# Minibinder variants against PhnG

The target was the phosphonate C-P lyase system protein PhnG, from Hyphomicrobiales.

Target sequence: MAASSRPAAQKRPGSERLRQSTMSVLLAASPAEFAMAEATIGPLPAFRHLRRPETGLLMLRGRIGGEGARFNLGEATVTRCFVITEAGTEGAAYHLGRDLAKTEKAALFEALAREPPWADKVEAVLLAPVRARVAEERRSKAAASAATRVEFFTMVRGEDQR

Starting minibinder: SKKMEKLIELLAQYYEALFQMDINDDVIEALEEEIDFVGEAPEKVLSKKEKKKMLKDLRKELKEIEDSYDEFEEEVAELSEQIEEVKAQ

The two are predicted to dock like this:
Amino acid sequence: MAASSRPAAQKRPGSERLRQSTMSVLLAASPAEFAMAEATIGPLPAFRHLRRPETGLLMLRGRIGGEGARFNLGEATVTRCFVITEAGTEGAAYHLGRDLAKTEKAALFEALAREPPWADKVEAVLLAPVRARVAEERRSKAAASAATRVEFFTMVRGEDQR
Amino acid sequence: SKKMEKLIELLAQYYEALFQMDINDDVIEALEEEIDFVGEAPEKVLSKKEKKKMLKDLRKELKEIEDSYDEFEEEVAELSEQIEEVKAQ
């Protein structure tokens, strides 16, 4: 069932997939991880808001293939922020929640992740560590879930039910 | 200015589409996990017929969300080009 997941063409993802992934990683970052990155990188460049941090409702969407219109997955509370650095690099964040300060910080780092000379430092001191932590957390959760399923099935096999 | 207003409107559409791609990824991941769980169930829990029906339905949903992701990705690529055109003027 190789077709049950997205095609293997992802091993060199397009810039848009990479950007989507970066936005997600930044929102997973903790305040301590942001603080460590800021301390390590030093003074960050000046920036201004294209959109100040703002909380609102967003309709989450998907599409039904071939037949037509997008469908709604539901509404969520979302905070968004758009910034632009003095060098002209725009950045953005969409956060499921109401944390205005986190969203603004995530938007700035999203821009810096693509702006020399900041990009390599942001990757090394923030993005890579957060990715590693999230991956380890997912691996630990998957292992715990698999162990629970094995234990459940072992308990059931001695009875005639379900 | 009208140029700046146009740019911000395009950026808003672009970033929202990127966010929808992220949401679709989460749904894809959840569906893949559910497919694995159903596929591992012994016949005492789910009959062969029940398992086949459930997997067919789940795989159909997965395909629909994967198509949605790809459509958002195309939309994002188109908006990116429009944004660069506006910046170049």
């Amino acid at each position: 069932m190789a077709a049950s997941s997205r095609p293997a063409a992802q091993k060199r993802p397009g810039s848009e997939r990479l950007r989507q992934s970066t936005m997600s990683v930044l929102l997973a970052a903790s305040p301590a991880e942001f603080a460590m990155a800021e301390a390590t990188i030093g003074p960050l460049p000046a920036f201004r808001h294209l959109r100040r941090p703002e909380t609102g409702l967003l309709m989450l969407r998907g599409r039904i293939g071939g037949e037509g219109a997008r469908f709604n997955l539901g509404e969520a509370t979302v905070t968004r922020c758009f910034v632009i650095t003095e060098a002209g690099t725009e950045g953005a964040a969409y956060h499921l929640g109401r944390d205005l300060a986190k969203t603004e910080k995530a938007a700035l780092f999203e821009a810096l992740a693509r702006e020399p000379p900041w990009a390599d430092k942001v990757e090394a001191v923030l993005l890579a560590p957060v990715r590693a932590r999230v991956a380890e957390e997912r691996r630990s959760k998957a292992a715990a879930s698999a162990a629970t399923r094995v234990e459940f099935f072992t308990m059931v096999r001695g009875e005639d039910q379900r | 200015s009208k140029k700046m207003e146009k740019l911000i409107e395009l950026l808003a559409q672009y970033y929202e589409a990127l966010f929808q791609m992220d949401i679709n990824d989460d749904v894809i991941e959840a569906l893949e996990e559910e497919i694995d769980f159903v596929g591992e169930a012994p016949e005492k829990v789910l009959s062969k017929k029940e398992k086949k029906k459930m997997l067919k339905d789940l795989r159909k949903e997965l395909k629909e969300i994967e198509d949605s992701y790809d459509e958002f990705e195309e939309e994002v690529a188109e908006l990116s080009e429009q944004i660069e055109e506006v910046k170049a003027q």

All structures and changes in binding described here came from computation, not from experiment.

## The middle of helix 1

Mutating binder Glu16 to His left predicted binding about the same. The glutamate had rested against Leu58 and Tyr94 on the target's strands, and the histidine did likewise, which suggested that this contact did not require a negative charge. Binder Gln20 and Asn24 lost hydrogen bonds to the backbone of target Met59 and Arg61, respectively. The starting design remained the incumbent.

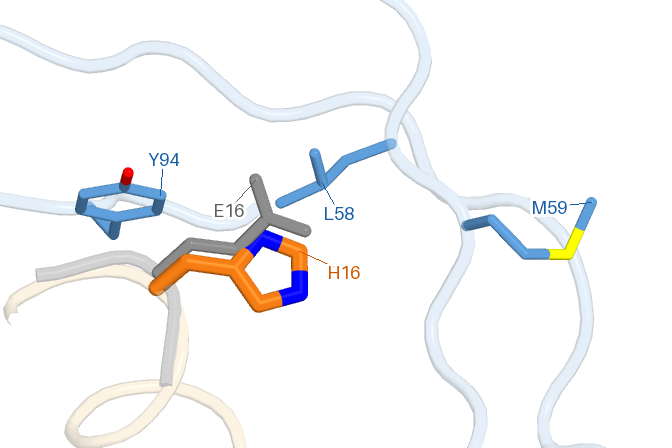
Binder Glu16 (gray) to His (orange), with target Leu58, Met59 and Tyr94 in blue. Here and below, any dashes link polar atoms that lie close in one sampled model; only those that persist from model to model count as bonds in the text.

The variant carrying binder Asn24 to Asp ranked level with the incumbent and was set aside. The asparagine had hydrogen-bonded to the backbone of target Arg61, whereas aspartate, which lacks the amide donor, found no lasting partner. Elsewhere, binder Tyr15 met target Met23 and binder Glu75 formed a salt bridge with target Arg61, possibly offsetting the loss.

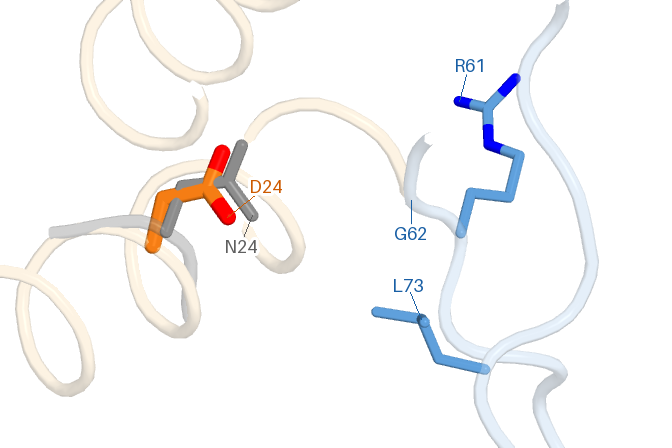
Binder Asn24 to Asp, beside target Arg61, Gly62 and Leu73.

With binder Asp26 changed to Lys, predicted binding was stronger. The short aspartate had made no persistent contact with the target, while the longer lysine reached Ser24 on a target helix and hydrogen-bonded to it. That bond may explain the gain, although the reversal of charge could also have contributed. This variant became the incumbent.

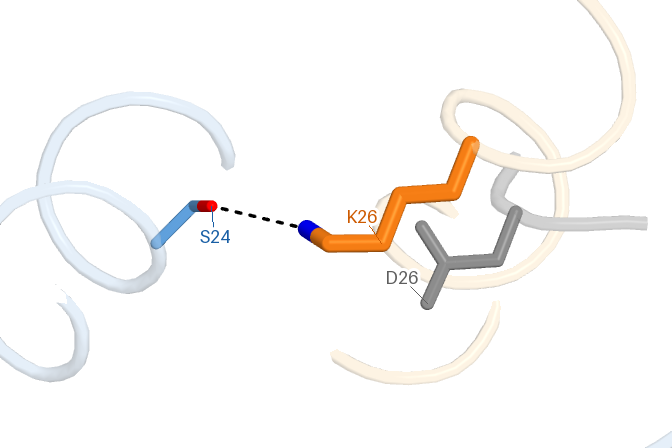
Binder Asp26 to Lys, shown with target Ser24.

## Helix 2 near target Arg63 and Ile64

On the binder's second helix, Glu61 to Tyr made no appreciable difference to the ranking. The glutamate had sat close to another negative charge, target Glu67. Tyrosine removed that pairing but only grazed target Leu73, so its ring probably buried little surface. The mutation was not kept.

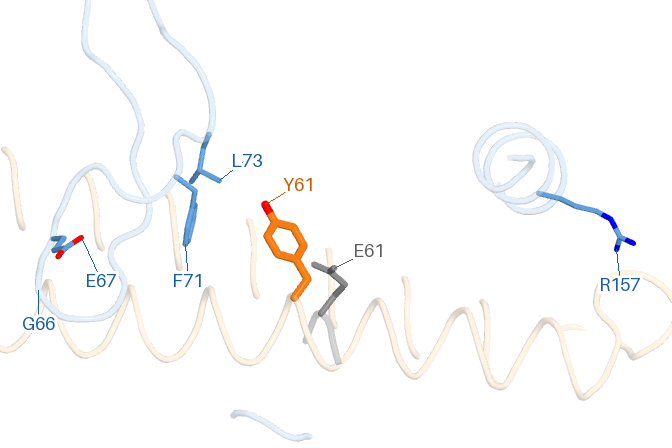
Binder Glu61 to Tyr, with target Glu67, Phe71 and Leu73 among the residues drawn.

Binder Asp67 to Glu gave neither a better nor a poorer predicted binder, and the incumbent stood. The mutation lengthened the side chain by a methylene and preserved its charge, and neither acid engaged the target consistently. A contact gained between binder Gln20 and target Leu60 brought no evident benefit.

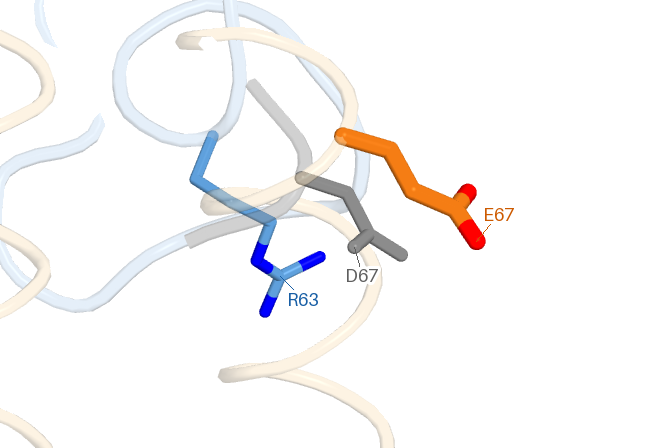
Binder Asp67 to Glu, shown with target Arg63.

Predicted binding held steady when binder Glu64 was mutated to Lys. The glutamate had only brushed target Arg63, while the lysine lay against target Ile64 and Phe71. Binder Phe72 also gained contact with target Gly62 and Arg63, and binder Glu75 formed a salt bridge with that arginine. The added contacts did not explain the flat result, and Glu64 stayed.

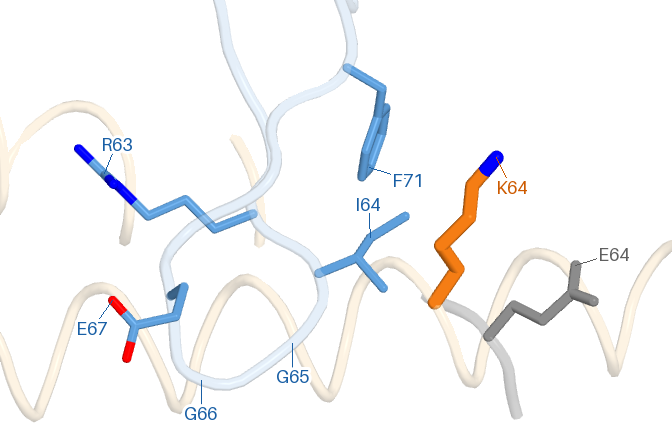
Binder Glu64 to Lys, beside target Arg63 through Glu67 and Phe71.

## Helix 1 over the target's strands

Binder Ala12 to Glu produced a better predicted binder. The alanine had touched target Phe82 and made a backbone hydrogen bond with target Tyr94. Glutamate kept the Phe82 contact and extended far enough to form salt bridges with target Arg51 and Arg80. One helical turn away, binder Tyr15 gave up packing against target Arg19 and gained contact with target Glu110 and a hydrogen bond to target Arg114. Placing an acid beside the arginines on the strands was the likeliest source of the gain. Glu12 joined Lys26 in the incumbent.

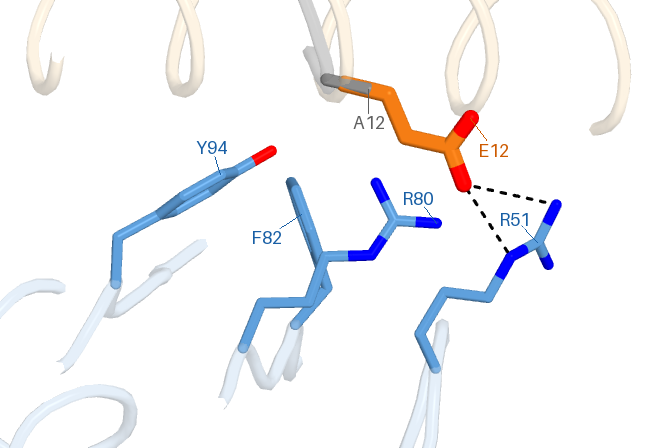
Binder Ala12 to Glu, with target Arg51, Arg80, Phe82 and Tyr94.

## Helix 2 from target Arg63 to target Glu16

The binder Ile65 to Ala variant ranked alongside the incumbent and was not carried forward. The isoleucine had no stable contact with the target, and the alanine only skimmed target Arg63, so the bulk removed was probably contributing little to the interface. Binder Ser68 lost its hydrogen bond to the backbone of that arginine without apparent cost.

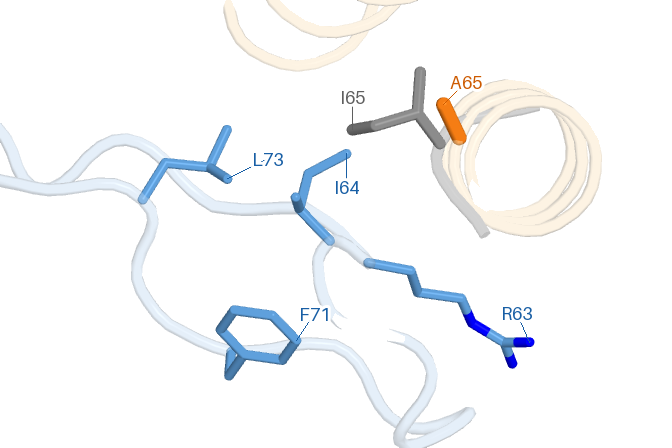
Binder Ile65 to Ala, with target Arg63, Ile64, Phe71 and Leu73.

Further along the helix, binder Val76 to Ala ranked higher. Both side chains sat against target Glu16, and the contacts that changed were on helix 1: binder Leu18 and Met21 gained packing against that same glutamate, while Leu18 left target Gln20. The smaller residue may have let the target helix settle between the binder's helices. Alanine also favors a helical backbone more than the beta-branched valine does. The new incumbent carried Glu12, Lys26 and Ala76.

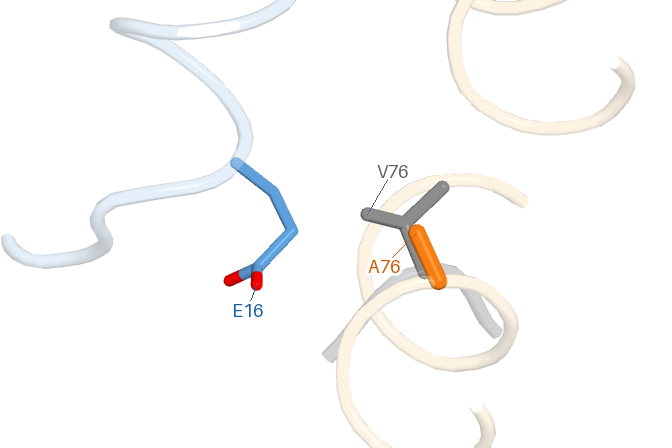
Binder Val76 to Ala, next to target Glu16.

Mutating binder Phe72 to Ala left predicted binding essentially unchanged. The ring had lain against target Arg61, whereas alanine made no steady contact, and the binder shifted on the target. Binder Gln20 and Asn24 lost their hydrogen bonds to the backbone of target Met59 and Arg61, and binder Ser68 parted from target Gly62. In possible compensation, binder Glu16 and Glu75 formed salt bridges with target Arg80 and Arg61, respectively, and binder Asp22 packed against target Ser24. Phe72 was retained.

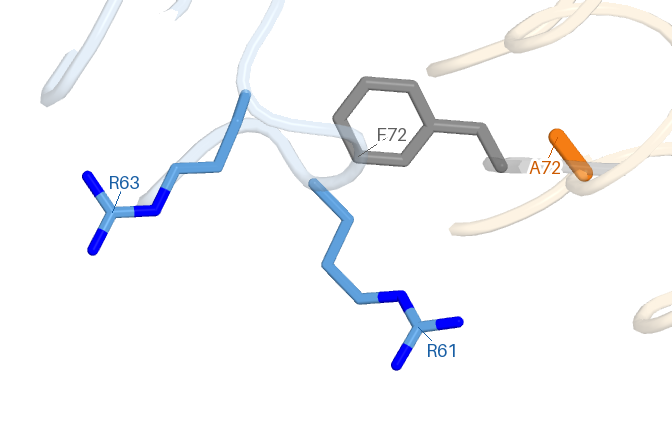
Binder Phe72 to Ala, with target Arg61 and Arg63.

Binder Ser80 to Asp did not shift the ranking appreciably, and the serine stayed. It had made glancing contact with target Glu16, so the aspartate brought like charges together. Binder Tyr14 stopped packing against that glutamate, and binder Lys44 approached the similarly charged target Arg157. New contacts from binder Gln20 to target Leu60 and from binder Phe72 to target Arg70 may have balanced these changes.

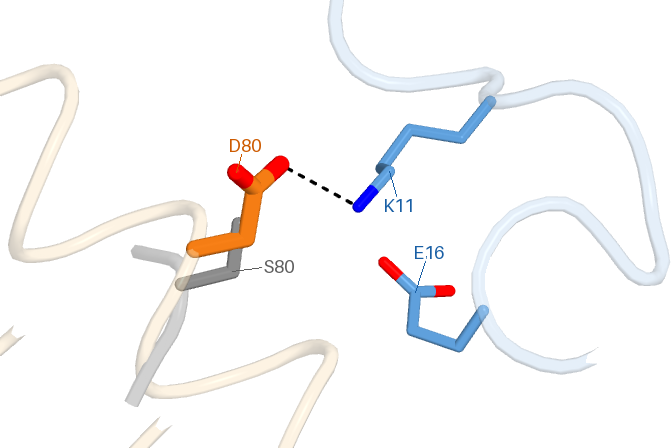
Binder Ser80 to Asp, with target Lys11 and Glu16.

## The aromatic residues of helix 1

Predicted binding was weaker for binder Phe19 to Val. The phenylalanine had spanned a hydrophobic patch on the target's strands, formed by Leu58, Leu60, Val78, Tyr94 and Leu96. Valine reached only Leu58 and Tyr94. Nearby, binder Glu12 lost its backbone hydrogen bond with target Tyr94, and binder Tyr15 lost both its packing against that tyrosine and its hydrogen bond to target Glu110. Binder Glu84 also came near the like charge of target Glu90.

A contact from binder Tyr15 to target Arg19 and a hydrogen bond from binder Asp22 to target Tyr94 did not make up the difference. Although hydrophobic, valine was apparently too small to cover the patch, and the incumbent kept Phe19.

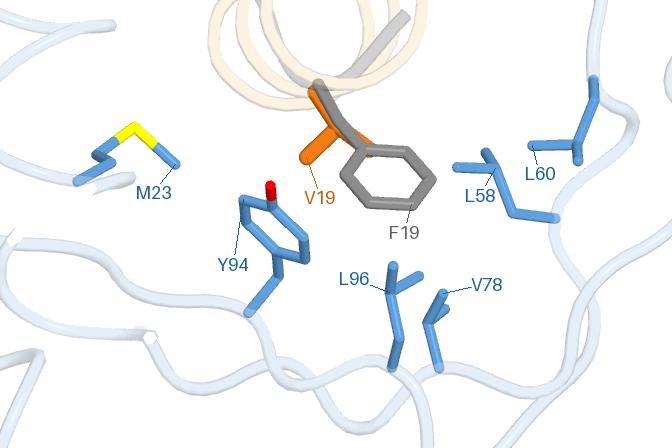
Binder Phe19 to Val, among target Met23, Leu58, Leu60, Val78, Tyr94 and Leu96.

Binder Tyr14 to Asn yielded a comparable predicted binder and was not adopted. The tyrosine had leaned on target Glu16 and Arg19 and hydrogen-bonded to the arginine. Asparagine kept only the hydrogen bond, but binder Ser80 gained hydrogen bonds to both target residues, perhaps standing in for the ring. Binder Asn24 lost its bond to the backbone of target Arg61, and binder Ser68 lost contact with target Gly62.

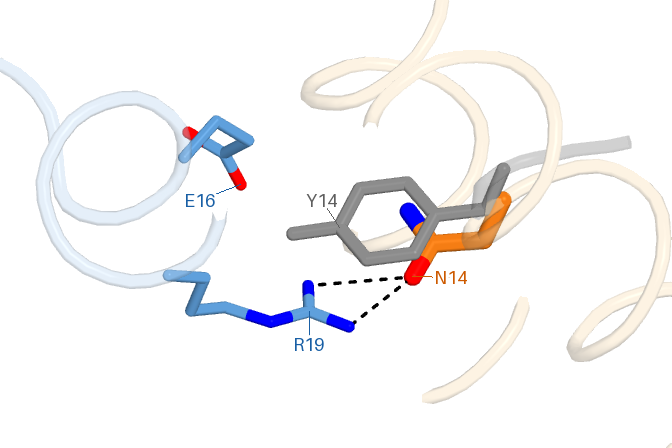
Binder Tyr14 to Asn, beside target Glu16 and Arg19.

## The edges of the interface

On helix 1, binder Glu29 to Tyr ranked about even with the incumbent. A salt bridge with target Arg138 gave way to packing against the same residue. Arginine can pair with either a carboxylate or an aromatic ring, and here the two seemed of similar value. Glu29 remained.

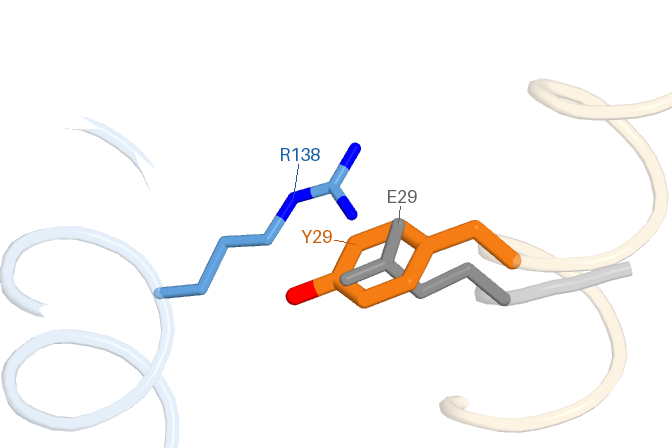
Binder Glu29 to Tyr, next to target Arg138.

Binder Glu61 to Tyr, now made alongside Glu12 and Ala76, again had little effect on predicted binding. In this background the glutamate on helix 2 had no lasting target contact, and the tyrosine rested against target Ile64. The ring had found a different partner than before, which suggested that no specific pocket held it. The incumbent was unchanged.

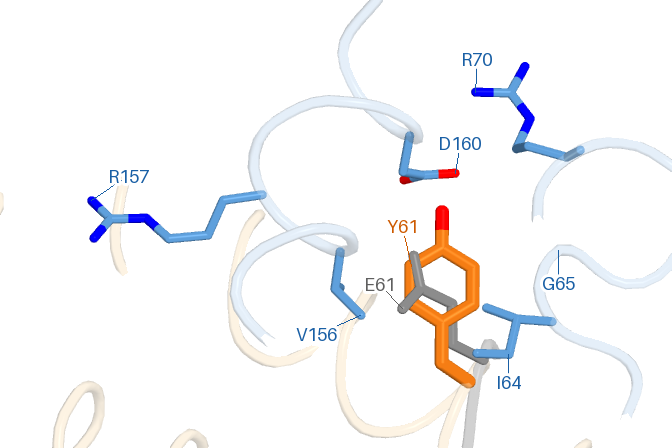
Binder Glu61 to Tyr, with target Ile64, Arg70 and Arg157 among the residues drawn.

## The whole interface

The best design combined Ala12 to Glu, Asp26 to Lys and Val76 to Ala, and its predicted binding was far stronger than that of the starting design.

Final minibinder: SKKMEKLIELLEQYYEALFQMDINDKVIEALEEEIDFVGEAPEKVLSKKEKKKMLKDLRKELKEIEDSYDEFEEEAAELSEQIEEVKAQ

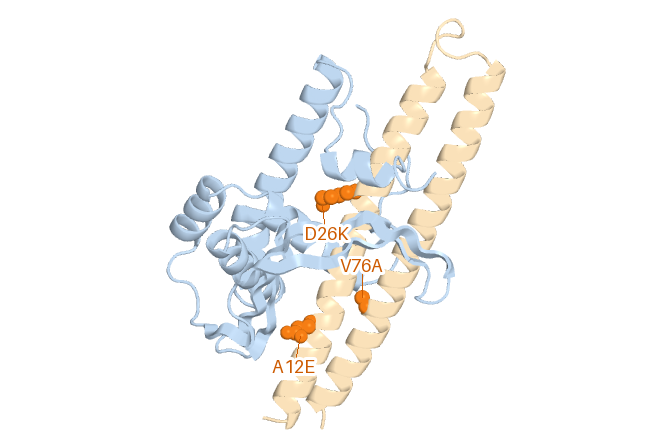
The final complex, with the target in pale blue, the binder in pale orange and the side chains that differ from the start as orange spheres.

The final interface was modelled with confidence, and helix 1 carried much of it. The predictions favored a large hydrophobic side chain at binder position 19, where phenylalanine covered the patch around target Leu58 and Tyr94, and an acid at position 12, within reach of target Arg51. Binder Tyr15 bridged the target's strands and helices, and binder Gln20 hydrogen-bonded to a strand backbone, though neither was varied. Lysine was preferred to aspartate at position 26, but its bond to target Ser24 was absent from the final model, leaving the reason uncertain.

On helix 2, the predictions favored the small alanine at position 76, facing target Glu16, while the untested binder Asp70 and Glu73 paired with target Arg17. Mutations at binder positions 29, 61, 64, 65 and 67 made little difference, even when they added contacts. The choices to avoid, by these predictions, were a short side chain such as valine at position 19, alanine in place of the acid at 12, aspartate at 26 and the extra bulk of valine at 76.